The starting design was a 70-residue minibinder that lay against small, acid-soluble spore protein N from Bacillaceae, chiefly through its third helix. All structures and outcomes described here were computational predictions, untested by experiment.

Target sequence: MPYHKNKQQAFQAAEQGMEQARDIYQQLDPSSSEYGHYLQRLKQEIDETEQQLENAHEVASETQRKQLENYQAEIDTMKQNLE

Starting binder sequence: SPEEISLAEAMRLGQAWLEERPEIRSAEEFFRRFLEFLRRNGLEVDADEEFLRSAMGIVYAGVEFKRAAQ

The two are predicted to dock like this:
């Protein structure tokens, strides 16, 4: 029972991290006086989300594995666009 | 028969494709026209539409972001 909760929590944490990263990323504005603050927040959220993706991947079913690969592709693209 | 590409490949292709088309000024127009481009070239993406739409939104925001930074 605790093991099932931990598996479900790992995948849900990755999904929540992705949503938070997407939200910050899509709202970034290079002309804003707040740009540096939100960019730093986004980089921290990306780092946390990648850890969550790694954790979820360790326990992922075959079905979940495809979704995690797609999340990673989105994260990789965000990172490329920020550097 | 259609050639299947990964989501990562579609994102790279979409970015290059959008960069050549500065007249496209919305994520929705980008998504619509990019899907038509894929269809006309016999390409299908190995991802469901929800993932593809989200990924294309990330591509659009990235291109817009780079344009604003120049």

Along helix 3, binder Phe51, Ser54, Ile58, Ala61, Gly62 and Lys66 met a helical surface of the target that included Arg22, Tyr25, Gln67, Glu74 and Asn81, while binder Phe65 reached the target loop bearing Leu28 and Pro30. From helix 1, binder Leu7 rested on target Asn70, and binder Met11 on target Ala73, Glu74 and Thr77. A binder loop residue, Asp46, paired with target Lys66.

The first trial introduced p.Ile58Met into helix 3. The isoleucine had packed against target Tyr25, Glu74, Thr77 and Met78, with a backbone hydrogen bond to Tyr25. As far as predicted binding went, the mutation was strongly detrimental. The variant could not be placed reliably on the target, which suggested that flexible methionine was a poor substitute for a compact, branched side chain.

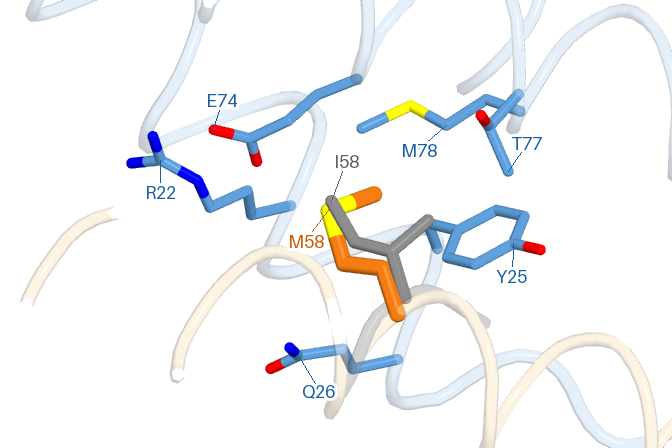
Close-up of p.Ile58Met, with the old side chain gray, the new one orange, and target residues, including Tyr25, Glu74, Thr77 and Met78, blue. Here and below, any dashes link polar atoms that lie close in one sampled model; the text goes by what most predictions agree on, which may be fewer bonds.

The second trial, p.Ser54Phe, replaced a helix 3 serine that hydrogen bonded to target Arg22 and Glu74. The computed verdict was that it greatly destabilized binding. No dependable binding arrangement emerged; presumably a bulky ring without a hydroxyl was ill suited to these two charged partners.

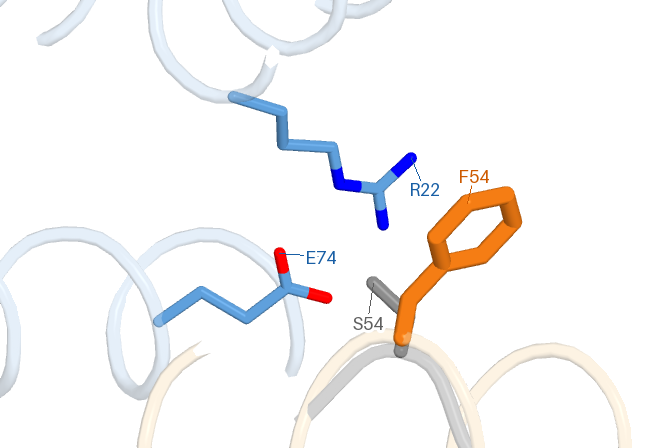
The p.Ser54Phe mutation beside target Arg22 and Glu74.

The third trial combined p.Ser54Lys and p.Ile58His, altering both the serine bonded to target Arg22 and Glu74 and the isoleucine seated on target Tyr25 and Met78. This variant was predicted to perform far worse than the best design so far. Its position on the target was uncertain. Lysine may have been repelled by Arg22, or histidine may have been too polar for its site, but the effects could not be separated.

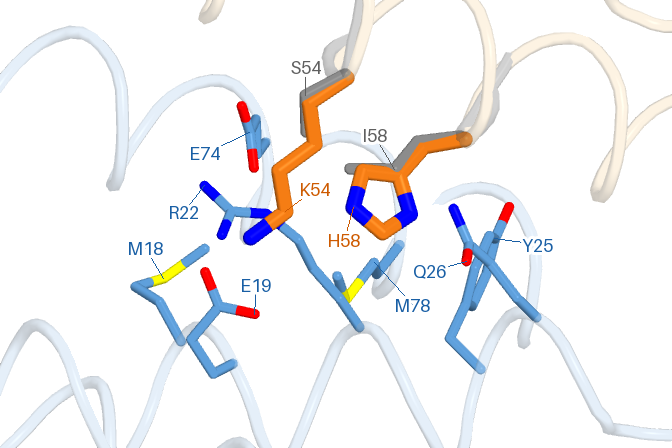
The p.Ser54Lys and p.Ile58His variant laid onto the earlier design's pose, with target residues including Arg22, Tyr25, Glu74 and Met78.

In the fourth trial, p.Ala55Arg replaced a helix 3 alanine that only grazed target Glu74. Predicted binding after this mutation was sharply reduced. Although arginine can pair with glutamate, no credible complex was obtained, perhaps because the position had too little room for a long side chain.

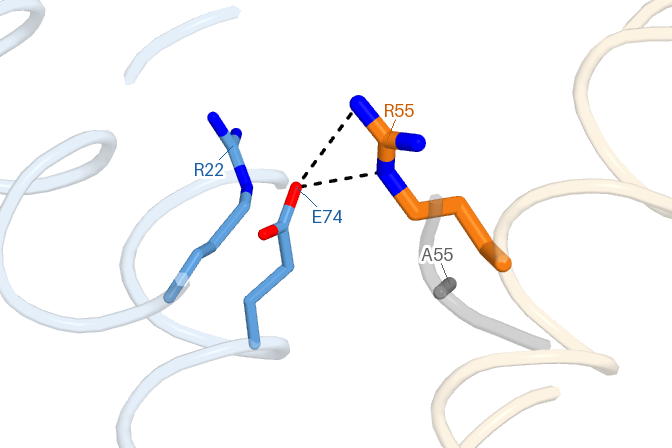
The p.Ala55Arg mutation near target Arg22 and Glu74.

The fifth trial paired p.Phe51Asn with p.Gly57Ser, both in helix 3. The phenylalanine had lain against target Gln67, Asn70 and Tyr71, whereas the glycine had scarcely reached target Gln26. With these mutations, the binder was expected to be a tighter partner, and both were carried forward. Binder Asn51 now hydrogen bonded to Gln67, and binder Ser57 to Gln26. Small polar groups plausibly suited these glutamine amides, although neither mutation could be credited individually.

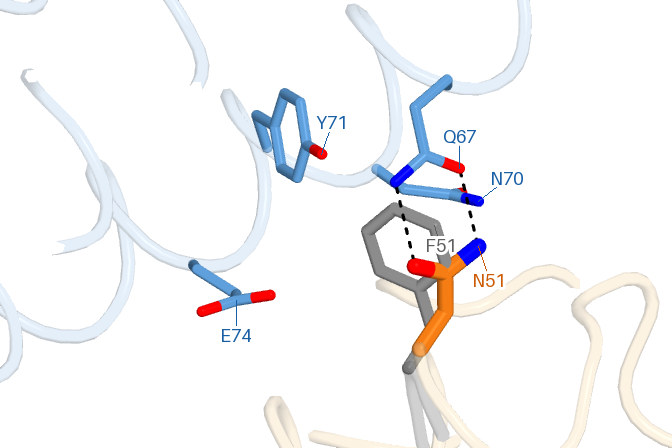
The p.Phe51Asn mutation with target Gln67, Asn70, Tyr71 and Glu74.

The sixth trial applied p.Asn51Gln and p.Ala55Asn, changing the new partner of target Gln67 and the alanine beside target Glu74. For modelled binding, the pair was detrimental. Binder Gln51 only brushed Gln67, while binder Asn55 packed against Glu74. Elsewhere, binder Gln15 gained a hydrogen bond to target Asn81 and binder Ile58 exchanged target Thr77 for Gln26, but binder Ser54 lost its bonds to target Arg22 and Glu74. The larger side chains may have shifted helix 3.

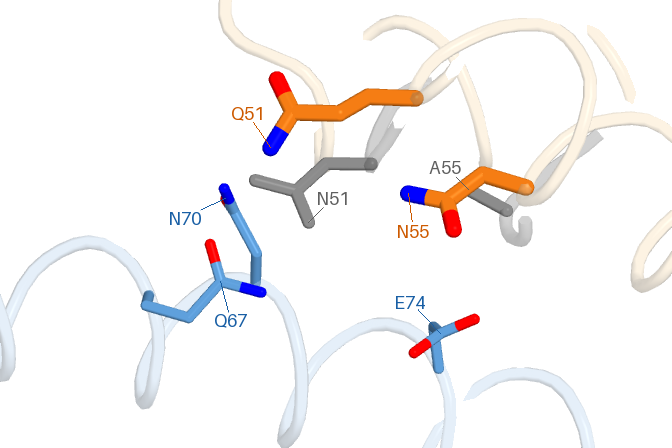
The p.Asn51Gln and p.Ala55Asn mutations with target Gln67, Asn70 and Glu74.

The seventh trial joined p.Leu7Phe in helix 1 with p.Asp46Leu in the loop. The leucine had rested on target Asn70, and the aspartate had packed against target Lys66 and formed a salt bridge with it. The combination was judged destabilizing for predicted binding. Binder Phe7 still met Asn70, but binder Leu46 hardly contacted that lysine. Loss of the charge pair was a plausible, unisolated cause, apparently not offset by new packing of binder Ala55 on target Glu74 and binder Ile58 on target Gln26.

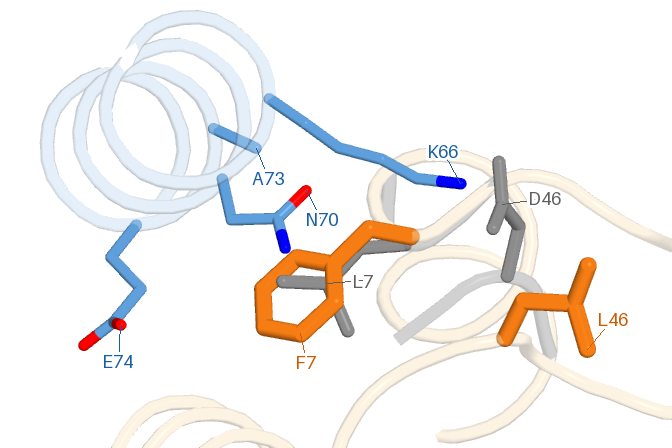
The p.Leu7Phe and p.Asp46Leu mutations with target Lys66, Asn70, Ala73 and Glu74.

The eighth trial, p.Arg40Ala, removed a helix 2 arginine that had no lasting contact with the target. The variant performed better in prediction than the best design so far, and the mutation was retained. Alanine made no steady contact either, although binder Asp46 regained a backbone hydrogen bond to target Lys66. An indirect effect on the loop was possible, but contacts at position 40 did not explain the gain.

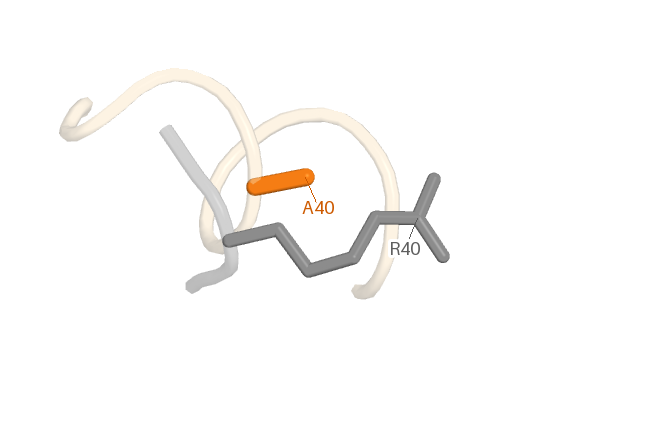
The p.Arg40Ala mutation, with no target residue close enough to be drawn.

The ninth trial introduced p.Leu7Asp at the helix 1 leucine lying on target Asn70. Computed binding afterwards was greatly reduced. Aspartate still packed against Asn70, so the contacts alone did not account for the loss. One possibility was the cost of partly burying a charge where a hydrophobic group had been.

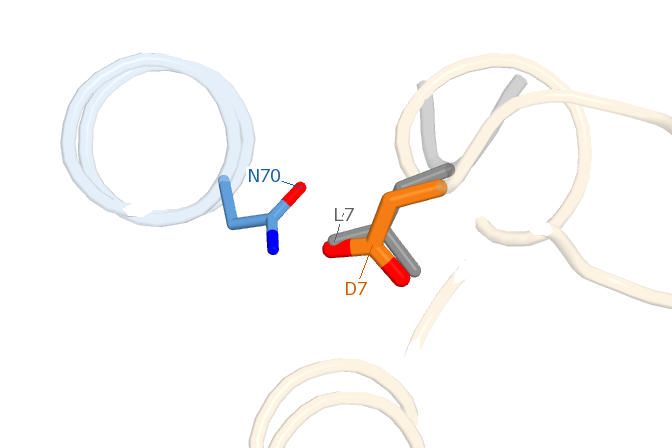
The p.Leu7Asp mutation beside target Asn70.

In the tenth trial, p.Leu7Arg and p.Ala55Ile replaced the same leucine on target Asn70 and the alanine at the edge of target Glu74. The resulting binder was predicted to be a much looser partner, and it adopted no trustworthy pose. Either a charge at position 7 or crowding at position 55 could have been responsible, in keeping with the earlier single mutations.

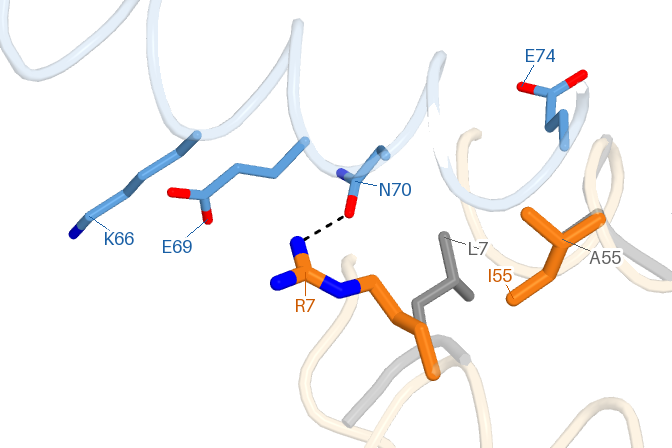
The p.Leu7Arg and p.Ala55Ile mutations with target Lys66, Glu69, Asn70 and Glu74.

The eleventh trial, p.Gln15Tyr, changed a helix 1 glutamine then in marginal contact with target Asn81. In terms of expected binding, it was detrimental. Tyrosine engaged Asn81 no more closely, and binder Lys66 lost both its hydrogen bond and its packing with that residue. The ring may have disturbed a neighbouring interaction without supplying its own.

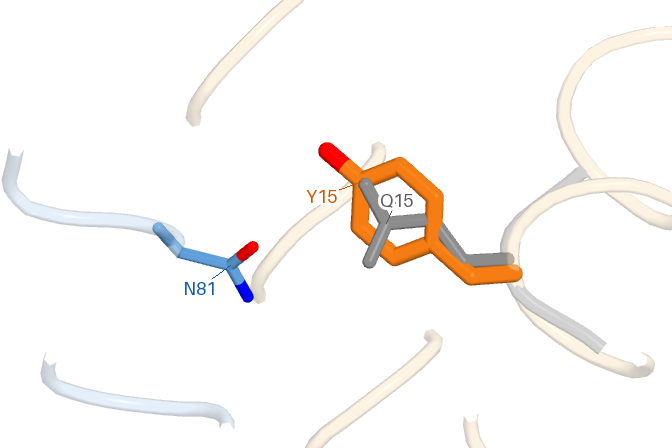
The p.Gln15Tyr mutation near target Asn81.

The twelfth trial combined the reversion p.Ser57Gly with p.Phe65Lys. The serine had hydrogen bonded to target Gln26, and the phenylalanine had covered target Leu28, Pro30 and Tyr35. The predicted effect on binding was destabilizing. Glycine gave up the Gln26 bond, while binder Lys65 kept only Leu28, packing against it and bonding to its backbone. Among other rearrangements, binder Asn51 gained a hydrogen bond to target Glu74 and binder Lys66 lost one to target Asn81. The missing hydroxyl and the reduced hydrophobic cover of the loop were both possible causes.

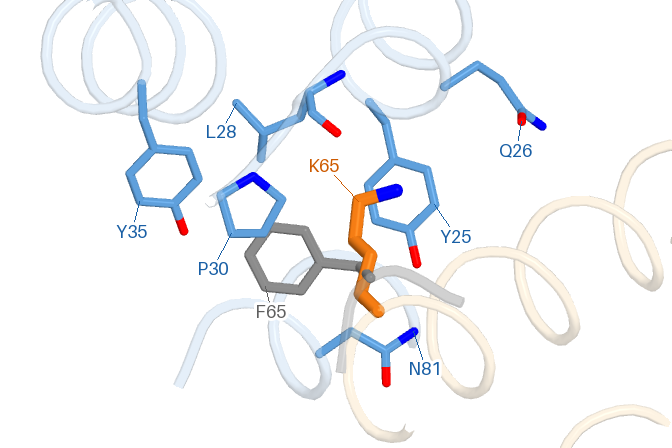
The p.Phe65Lys mutation with target residues including Leu28, Pro30 and Tyr35.

The thirteenth trial tested p.Ala55Asn alone, at the alanine that lightly touched target Glu74. The modelled variant fared far worse than the best design so far and had no well-defined placement on the target. Every larger residue tried here had accompanied a loss, suggesting limited space. Why asparagine had been less damaging in the sixth trial, alongside p.Asn51Gln, remained unclear.

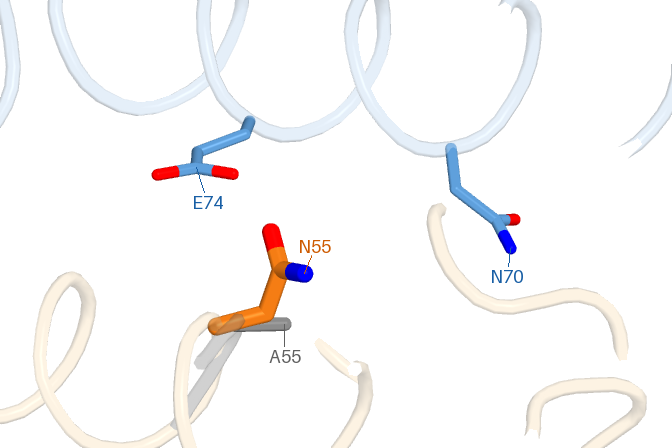
The p.Ala55Asn mutation near target Asn70 and Glu74.

The fourteenth trial brought together p.Ser54Asn and p.Ile58Met. The serine had bonded to target Arg22 and Glu74, and the isoleucine had contacted both, along with target Tyr25, Thr77 and Met78. Binding after these mutations was predicted to fall steeply. Binder Asn54 merely leaned on Arg22, and binder Met58 lost Thr77 and the backbone bond to Tyr25. Hydrogen bonds from binder Asp46, Ser57 and Gly62 to the target also disappeared, as though a poor central fit had unsettled the wider interface.

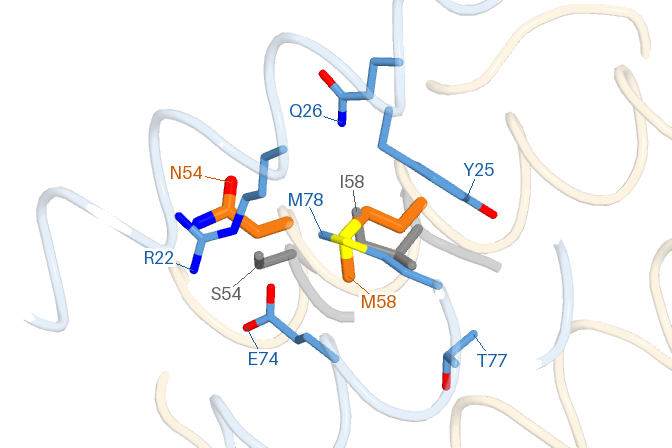
The p.Ser54Asn and p.Ile58Met mutations with target residues including Arg22, Tyr25, Glu74 and Thr77.

The fifteenth trial, p.Asp46Trp, replaced the loop aspartate that held target Lys66 by a salt bridge and a backbone hydrogen bond. The target was expected to find this binder a looser partner. Tryptophan packed against the lysine and made a backbone bond to target Asn70. Binder Asn51 and Ile58 gained hydrogen bonds, but binder Ser57 lost its bond to target Gln26, and some packing on target Arg22 and Leu28 disappeared. As with leucine here, nonpolar bulk seemed unable to replace the complementary charge.

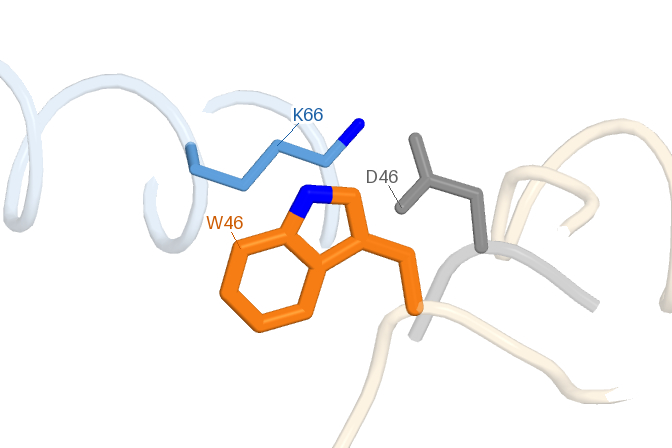
The p.Asp46Trp mutation beside target Lys66.

In the sixteenth trial, p.Phe65Leu altered the helix 3 residue lying across target Leu28, Pro30 and Tyr35. Where predicted binding was concerned, the mutation was beneficial, and it was carried forward. Leucine kept Leu28 and Pro30 but relinquished Tyr35, and binder Ala68 now packed against Pro30. A smaller side chain that remained hydrophobic may have let the end of the helix settle closer to the target loop.

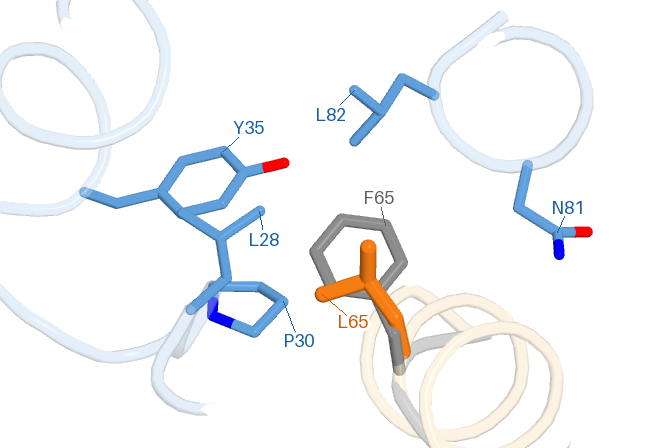
The p.Phe65Leu mutation with target residues including Leu28, Pro30 and Tyr35.

The seventeenth trial, p.Ala68Val, enlarged the helix 3 alanine newly resting on target Pro30. The computed verdict was roughly neutral for binding, and alanine was kept. Valine made the same contact with Pro30, suggesting that its extra bulk was tolerated but added little.

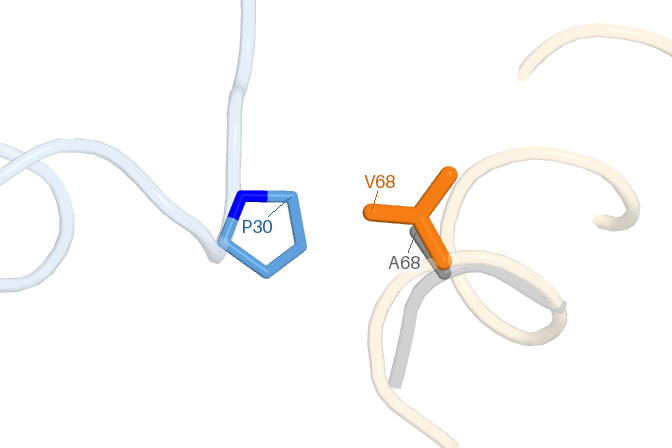
The p.Ala68Val mutation beside target Pro30.

The eighteenth trial combined p.Ala8Leu with p.Asn51Gln. The helix 1 alanine had just reached target Ala73, while the asparagine had bonded to target Gln67 and packed against Asn70. The variant was predicted to perform worse than the best design so far. Binder Leu8 settled on Ala73 and binder Gln51 on target Asn70 and Tyr71, but the Gln67 bond was lost, as was one between binder Gln15 and target Asn81. Both variants carrying Gln51 lacked the Gln67 bond, suggesting that glutamine was too long, although it was never tested alone.

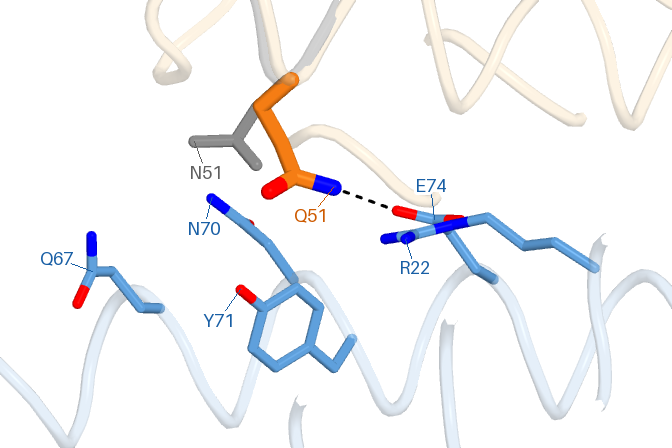
The p.Asn51Gln mutation with target residues including Gln67, Asn70 and Tyr71.

The best design overall came from the sixteenth trial and carried p.Arg40Ala, p.Phe51Asn, p.Gly57Ser and p.Phe65Leu. It was predicted to bind far better than the starting design, and its interface was modelled with confidence.

Final binder sequence: SPEEISLAEAMRLGQAWLEERPEIRSAEEFFRRFLEFLRANGLEVDADEENLRSAMSIVYAGVELKRAAQ

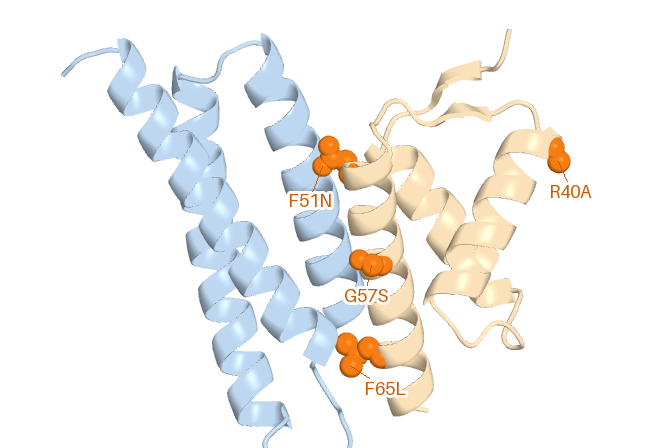
The whole final complex, with the target pale blue, the binder pale orange, and side chains differing from the start shown as orange spheres.

Taken together, the predictions favored a binder with a closely fitted centre on helix 3. There, branched, hydrophobic Ile58 lay over target Tyr25, Thr77 and Met78, small Ser54 hydrogen bonded to target Arg22 and Glu74, and position 55 remained alanine. On either side, short polar residues were favored as a pair, with binder Asn51 facing target Gln67 and binder Ser57 facing target Gln26. The target loop at Leu28 and Pro30 was best matched by a medium-sized hydrophobic leucine at binder position 65, with alanine or valine at 68.

Outside helix 3, the favored design kept a negative charge at position 46 for target Lys66, leucine at 7 against target Asn70, and glutamine at 15 for target Asn81. Binder Met11 supplied packing that was never varied, and alanine was preferred to arginine at position 40 without a steady contact. The predictions argued against larger side chains at binder positions 54 and 55, replacement of the isoleucine at 58, charge at 7, tyrosine at 15 and hydrophobic residues at 46, and, less certainly, against glutamine at 51 and lysine at 65.